The binder covered a surface of strands and loops on a type II toxin-antitoxin system PemK/MazF family toxin from Betaproteobacteria. Arginines, lysines and serines made much of this surface basic and polar, while leucines and prolines formed a hydrophobic patch among them.

The target sequence was: MYEAGSIVLIPFPFSDLSSSKRRPVLMLTTADARNDFIAMPLTSKPQPSPSLALTAGPLPEGGHLPLASWIKTDTAFSLSTTQVIKTLGRISEENRIYCVQQFCRYLRQGR

The starting binder was an antibody Fv: VH: QVQLQESGPGLVKPSETLSLTCSISGVPVGEDIWSWIRQSPGKGLEWIGYIDDRLRTNYNPSLKSRLTISVDTSKNQFSLKITSVTAADTAVYYCASNLGYDYALLLYWGQGTPVTVSS VL: EIVLTQSPATLSVSPGGRASLSCRASQSIDDDLSWYQQKPGQAPRLVIYGASRRYTDISPRFSGSRSGTDFNLTISRMQSGDFAVYFCQQGYNDVFTFGQGTKLEIK

Structure prediction before any mutation:
């Protein structure tokens, strides 16, 4: 079961199923009836605002983040649960809502 | 916590097949990407290859023709076979986990197992 | 094949001193360079990744830097546990290679 706030691994680049590279994404939503969810990408490269920094180690709602990471809160896209390789853990509901608010602020600015 | 442990015979005769197994605990073997690496005094650390979560392999081109890496999900293990071994294959063999997001790195390592190729 | 050339092969440093280790890539790998520490009888352990990022619980005495294809690892205020062999590693093109190592020993 994939819950909102989960950090999951997907193939990277997303469209290249032959690639062995993987990237974590934050699930902003749970999966809908078609198994689609809205996600934000994570990167291990430091990011300027808008972003949310996550330290390596235990995650608030279970699991473990192996590397210090940044959620890019200016980027959202749709994915299918069929592309999820595994779940790493889950962030707090407070931080999930923060990410949503940062994305909405970014969109209102139009930049 | 992910833990890896290598096992296999420590002595292999020339021209025969070297077979090693890495036991995985803490995660299902089918959910990650796993590498074999070896270390010898003459060549230092040498990456052998990996197998990914879709059972696809990528091998070091210099060794590719002699290599097989495979997974056994029922035992939560992955394995290495090298055919037609010579003294040049004498090394300490490590298994390792690949997970670095934007970076190609080897995060979790087994303790290593020495293998000698000798008559 | 991307070749990583480490120098020096051996570096002698007094306890409390400073060590500087070099790794040069034969072509661009961006910042995708990792450093590992290996003590006798042990597997390598990740110290630095992304050229300059310390892995979890690595002392800030360890510092990594990059200038083009030249990478450096600096260890300040050397402690007994820092004397080991250090390797750089890349896998930029999905083929992993290691430097030949720098042995850091007590002067």
């Amino acid at each position: 079961m994939y819950e909102a706030g989960s950090i999951v691994l997907i193939p990277f680049p997303f469209s290249d199923l032959s690639s062995s590279k993987r990237r974590p994404v934050l699930m902003l939503t749970t999966a809908d009836a078609r198994n689609d969810f809205i996600a934000m990408p994570l990167t291990s490269k430091p990011q300027p605002s808008p972003s949310l920094a996550l330290t390596a180690g235990p995650l608030p709602e279970g699991g473990h983040l192996p590397l210090a990471s940044w959620i890019k809160t200016d980027t959202a896209f749709s994915l299918s649960t069929t592309q999820v390789i595994k779940t790493l853990g889950r962030i707090s509901e407070e931080n999930r809502i923060y990410c949503v608010q940062q994305f909405c602020r970014y969109l209102r600015q139009g930049r | 916590q992910v833990q890896l442990q290598e096992s296999g015979p420590g002595l292999v005769k020339p021209s025969e097949t070297l077979s090693l197994t890495c036991s995985i605990s803490g995660v299902p073997v089918g959910e990650d990407i796993w590498s074999w690496i070896r270390q010898s005094p003459g060549k230092g650390l040498e990456w052998i290859g990996y197998i990914d979560d879709r059972l696809r392999t990528n091998y070091n081109p210099s060794l590719k023709s002699r290599l097989t890496i495979s997974v056994d999900t029922s035992k939560n293990q992955f394995s290495l076979k090298i055919t037609s071994v010579t003294a040049a294959d004498t090394a300490v063999y490590y298994c390792a986990s690949n997970l670095g997001y934007d970076y190609a790195l080897l995060l979790y390592w087994g303790q290593g197992t020495p293998v000698t190729v000798s008559s | 094949e991307i070749v990583l050339t480490q120098s020096p092969a051996t570096l002698s440093v007094s306890p409390g001193g400073r060590a500087s280790l070099s790794c040069r890539a034969s072509q661009s790998i961006d910042d995708d360079l990792s450093w590992y520490q290996q003590k006798p009888g042990q597997a390598p352990r990740l110290v630095i990744y992304g050229a300059s990022r310390r892995y979890t619980d690595i002392s800030p005495r360890f510092s990594g830097s990059r200038s083009g294809t030249d990478f450096n690892l600096t260890i300040s205020r050397m402690q007994s546990g820092d004397f080991a062999v250090y390797f750089c590693q890349q896998g930029y093109n999905d083929v992993f290679t290691f430097g030949q190592g720098t042995k850091l020993e007590i002067k």

All structures and binding effects here were computed rather than measured, and may be mistaken. Numbering is sequential along each chain. Binder residues carry VH or VL, and unprefixed residues belong to the target.

At the start, CDR-H1 met K86, CDR-H2 gathered around S20 and R22, and CDR-H3 reached P24, S44, P66 and L67. VL added contacts with S20, P46, L67 and W70. Each design was made from the best one so far, the incumbent, and compared with it.

The binder bearing VH Y101G was predicted to stick to the target far worse than the starting incumbent. This CDR-H3 tyrosine had rested against P24, S44, P66 and L67. Glycine removed the ring and probably loosened the loop, although the new complex could not be modelled reliably.

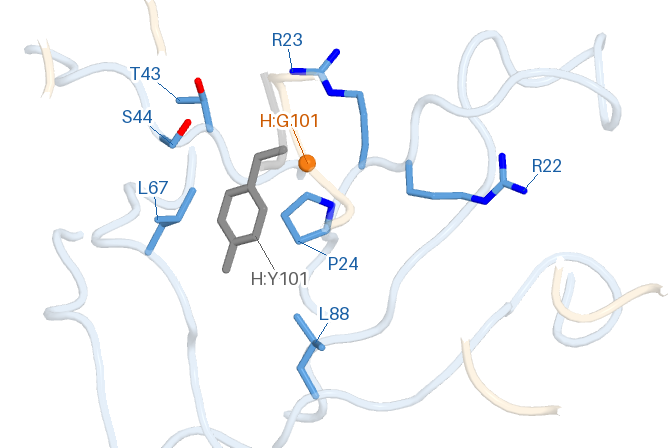
VH Y101G is shown near P24, S44 and L67, with the old side chain gray, the new residue orange and target residues blue. Dashes in these pictures mark polar contacts in a single prediction; the description keeps to bonds found in a majority of the models.

VH Y101E with VL Y49H greatly weakened predicted binding. Both tyrosines, the second in the VL framework, had lain against L67. No dependable structure emerged. A charge would plausibly suit this hydrophobic patch poorly, but either edit could have caused the loss.

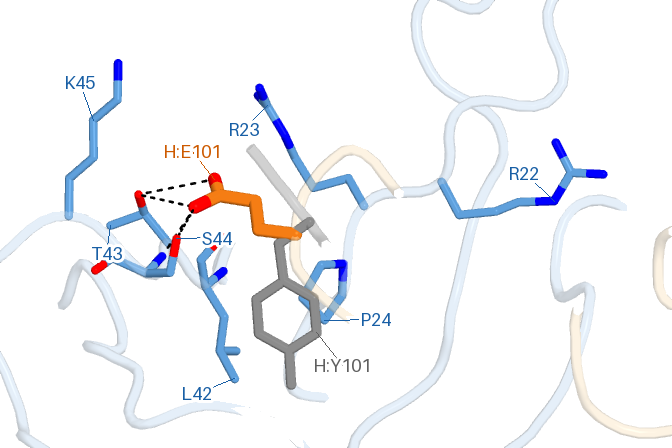
VH Y101E is shown with R22, P24 and S44.

VH E31Q with VL R53N appeared beneficial to modelled binding, and this design became the incumbent. In CDR-H1, glutamine leaned on K86 as glutamate had. In CDR-L2, arginine had covered P46 and W70, whereas asparagine only grazed S44 and P46. Elsewhere, VH Y101 gained a hydrogen bond to S69, and VH R56 no longer sat near the like charge of R22. Shedding an arginine beside a basic target may have helped, though neither edit was tested alone.

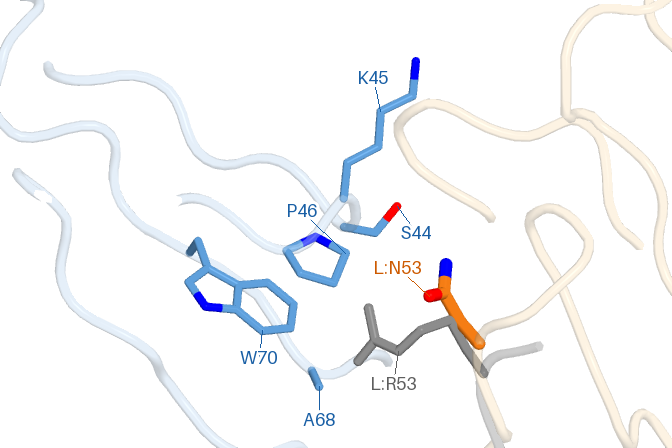
VL R53N is shown with S44, P46 and W70.

The design carrying VH V27E and VH Y101K was expected to bind far less well than the incumbent. The CDR-H1 valine had only brushed K86, while the tyrosine had supplied both packing and the S69 hydrogen bond. The new binding geometry was uncertain. Losing the ring seemed the likelier cause, but the pairing left that unproven.

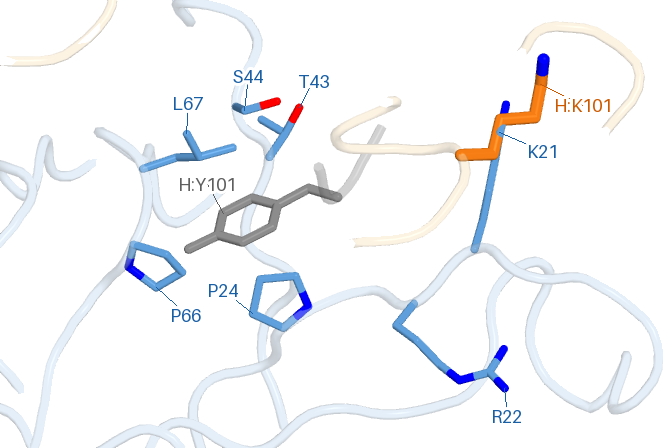
VH Y101K is shown near P24, P66 and L67, with the variant laid onto the earlier design's pose.

VH I33W weakened computed binding. Tryptophan in CDR-H1 touched S20 and R22, as isoleucine had, but its neighbours suffered. VH D52 lost its salt bridge with R22, VH Y50 its packing against S20, and VL D94 its hydrogen bond to the S20 backbone. The larger side chain probably crowded this polar cluster.

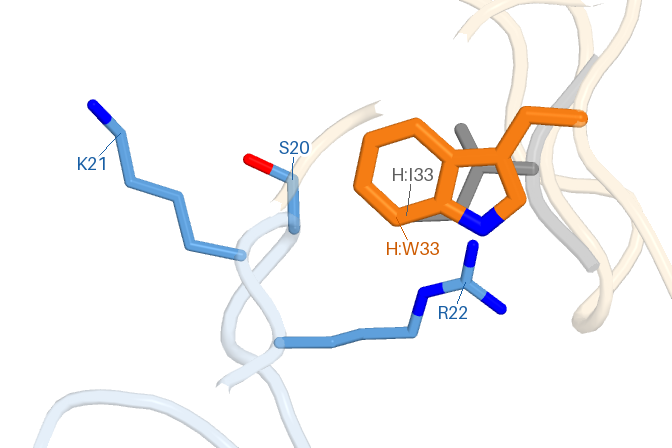
VH I33W is shown with S20, K21 and R22.

VH Y50K with VL T56M appeared detrimental to predicted binding. The CDR-H2 tyrosine had pressed against S20, which lysine scarcely reached. In CDR-L2, methionine settled against A56, where threonine had only skimmed A56 and P66. Trading a ring for a positive charge near a basic stretch may have outweighed that added packing.

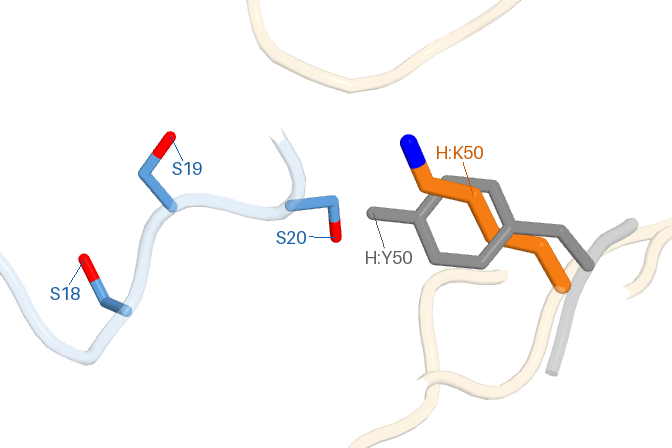
VH Y50K is shown with S18, S19 and S20.

With VL Y49W and VL Y92H, the binder was predicted to hold the target far more weakly than the incumbent did. The framework tyrosine had contacted L67, and the CDR-L3 tyrosine had just reached K21. Tryptophan may have been too bulky, but without a trustworthy structure the cause remained open.

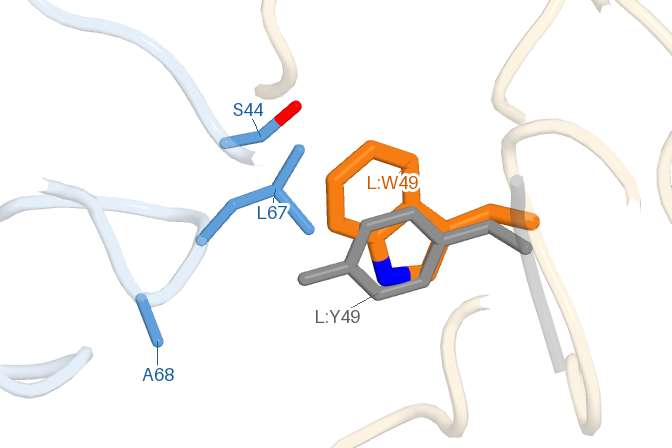
VL Y49W is shown with S44, L67 and A68.

VH Y101M with VH L107W sharply weakened modelled binding. Of the tyrosine's partners, methionine kept only P24. Further along CDR-H3, tryptophan lay against P66, where leucine had lightly touched P66 and L67. VH L99 gained contact with L67 and VH G100 a backbone hydrogen bond with R22, but VH D102 lost its R23 salt bridge and a hydrogen bond to S44. A flexible hydrophobic chain seemed a poor substitute for the ring, although the second edit may also have hurt.

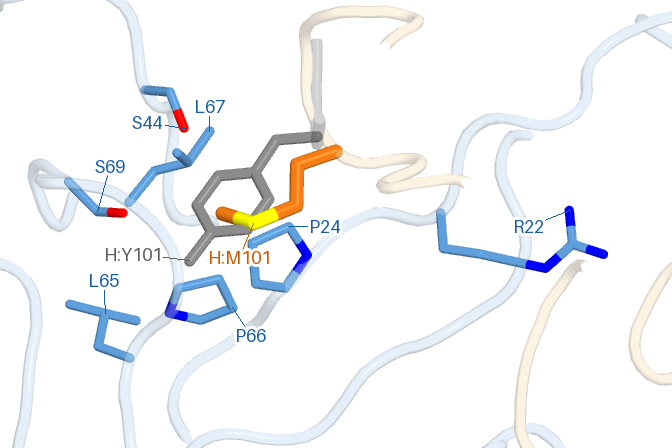
VH Y101M is shown with P24, P66, L67 and S69.

VH Y101W appeared beneficial to computed binding and was carried forward. Tryptophan kept P24 and P66, gave up S44, L67 and the S69 hydrogen bond, and reached L9, R22, L65 and L88. VH L99 picked up L67 and VH D52 gained a hydrogen bond to S20, while some contacts lapsed, including a salt bridge from VL D32 to K21. The broad indole probably filled the hydrophobic patch more fully, a reading consistent with the losses in every design lacking a ring here.

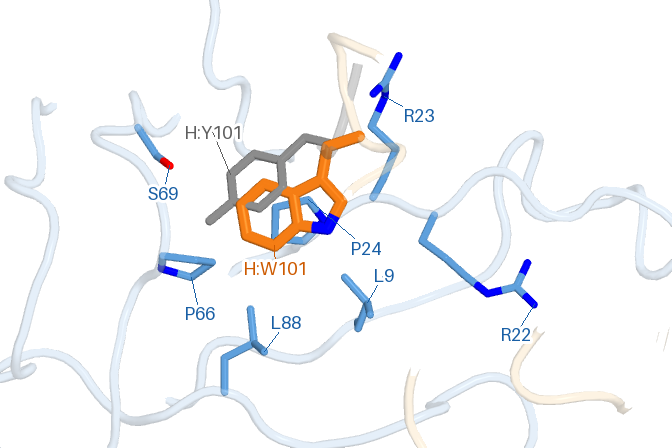
VH Y101W is shown with L9, R22, P24, P66 and L88.

The binder bearing VH Y103F and VL D31N was expected to stick less well than the new incumbent. Phenylalanine in CDR-H3 retained the tyrosine's contact with K45 and added S44. The CDR-L1 aspartate had been at the fringe of K45, and asparagine found no stable partner. Removing a hydroxyl and a negative charge may have left that lysine in less favorable surroundings.

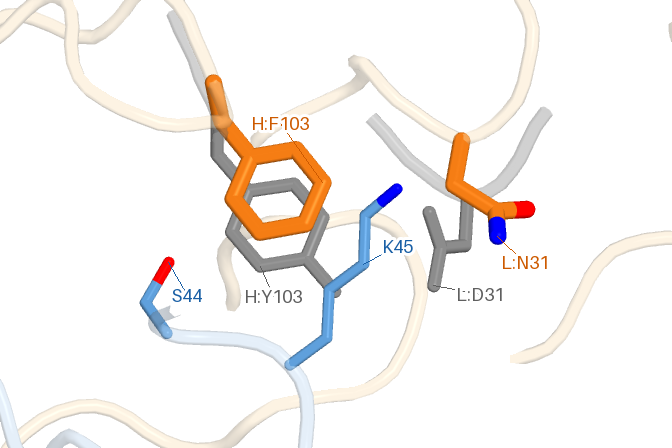
VH Y103F and VL D31N are shown with S44 and K45.

VH D102R with VL N53Y left predicted binding about unchanged, so the incumbent stayed. The CDR-H3 aspartate had formed a salt bridge with R23 and hydrogen bonds with T43 and S44. Arginine instead lay against the like-charged K45, which VH Y103 ceased to contact. The new VL tyrosine sat more firmly on P46 than asparagine had. It may have compensated, but the contacts did not explain why so much disruption cost so little.

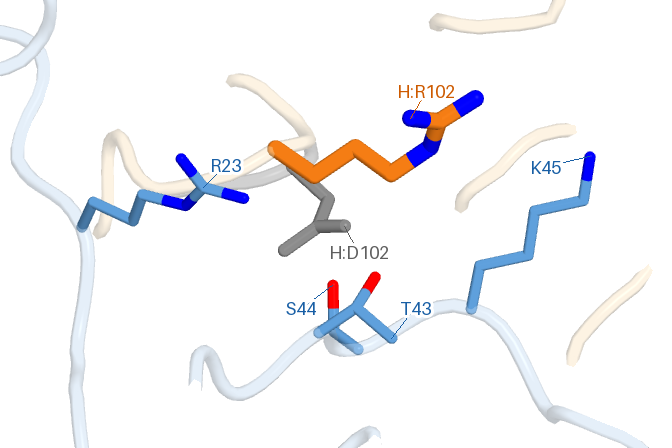
VH D102R is shown with R23, T43, S44 and K45.

VH G100H with VL N53Q appeared favorable for modelled binding, and both edits entered the incumbent. Histidine in CDR-H3 preserved glycine's backbone-to-backbone hydrogen bond with R22 and added packing against K21. Glutamine, one methylene longer than asparagine, turned glancing contacts into a hydrogen bond with the S44 backbone and packing against P46. Either gain, or both, could have mattered.

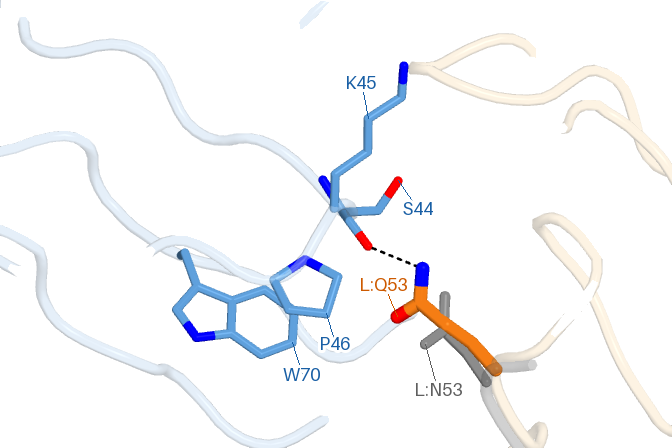
VL N53Q is shown with S44, K45 and P46.

The design with VH D52L and VH Y103H was computed to bind far worse than the incumbent. The CDR-H2 aspartate had hydrogen-bonded to S20 and paired with R22, whereas leucine made only a backbone hydrogen bond to K86. Histidine exchanged the tyrosine's K45 packing for a hydrogen bond to S44. VH I33 and VH Y50 also came away from S20, and VH D53 from I85, suggesting a wider shift that could not be assigned to one edit.

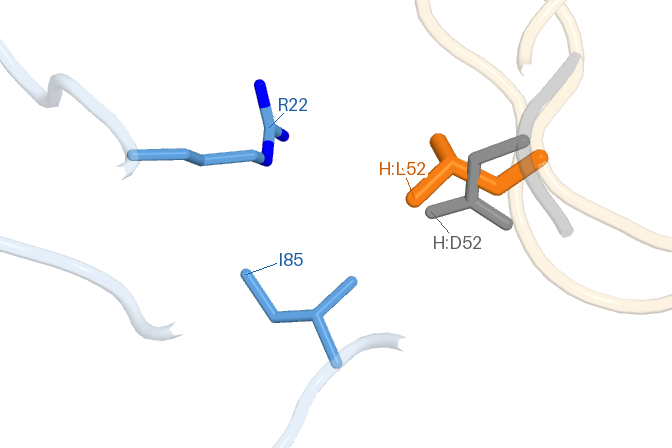
VH D52L is shown with R22 and I85, with the old binder laid onto the new pose.

VH R54L greatly weakened predicted binding. Although close to the like charge of R22, this CDR-H2 arginine had rested on P11 and hydrogen-bonded to the L17 backbone. Leucine held no lasting contact. VH Q31 gained a backbone hydrogen bond to K86, but hydrogen bonds from VH Y50 to S20 and VH D102 to S44 disappeared, as did VH D53's packing against I85. Arginine's reach and polar tip were apparently worth more than any repulsion cost.

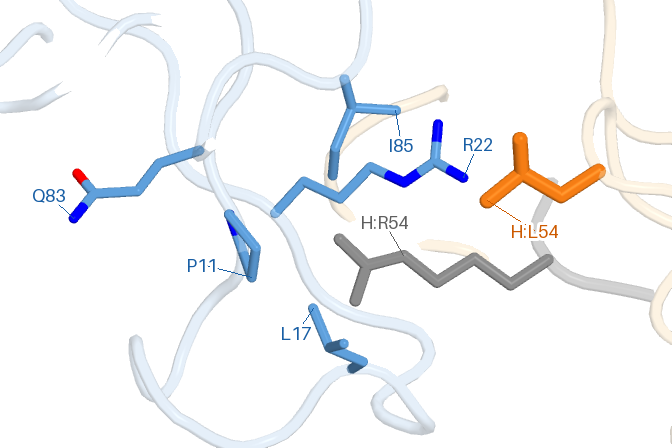
VH R54L is shown with P11, L17 and R22.

VL D94G appeared inconsequential for computed binding and was not kept. This CDR-L3 aspartate had bonded to S20 at the start, but by now had no persistent partner, and glycine had none either. VH R54 lost its hydrogen bond to L17, hinting that this bond alone did not account for the arginine's value.

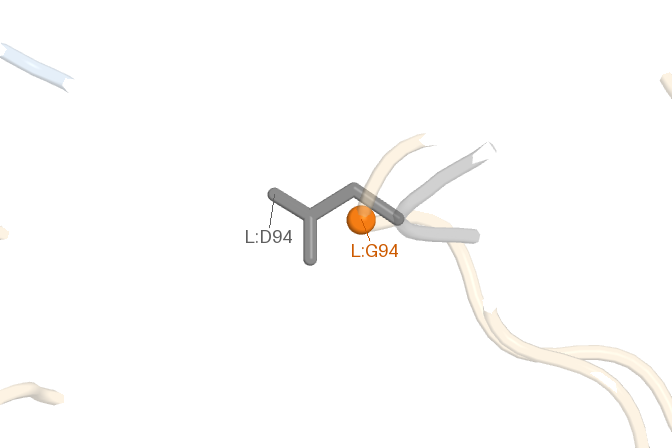
VL D94G is shown with no target residue close enough to draw.

The best design overall carried VH E31Q, VH G100H, VH Y101W and VL R53Q, the last reached by way of asparagine. It was predicted to bind far better than the start, with a confidently modelled interface.

Its sequence was: VH: QVQLQESGPGLVKPSETLSLTCSISGVPVGQDIWSWIRQSPGKGLEWIGYIDDRLRTNYNPSLKSRLTISVDTSKNQFSLKITSVTAADTAVYYCASNLHWDYALLLYWGQGTPVTVSS VL: EIVLTQSPATLSVSPGGRASLSCRASQSIDDDLSWYQQKPGQAPRLVIYGASQRYTDISPRFSGSRSGTDFNLTISRMQSGDFAVYFCQQGYNDVFTFGQGTKLEIK

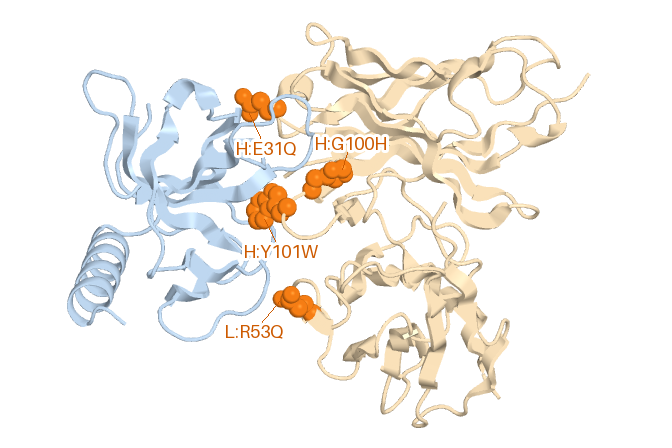
The final complex is shown with the target pale blue, the binder pale orange and side chains that differ from the start as orange spheres.

Taken together, the predictions favored a large aromatic at VH 101, with tryptophan the best tried, facing L9, P24, L65, P66 and L88. Around P11 and the stretch from L17 to R22, they favored arginine over leucine at VH 54 and isoleucine over tryptophan at VH 33. Paired edits gave less direct support to tyrosine at VH 50 and aspartate at VH 52 for S20 and R22, tyrosine at VL 49 for L67, and tyrosine at VH 103 with aspartate at VL 31 for K45. The same caution applied to histidine at VH 100 and glutamine at VH 31 and VL 53.

VL 94 tolerated change, as did VH 102 in one pairing. The predictions argued against designs that removed the ring at VH 101, crowded or stripped the contacts around S20 and R22, or discarded a well-placed arginine, even on so basic a surface.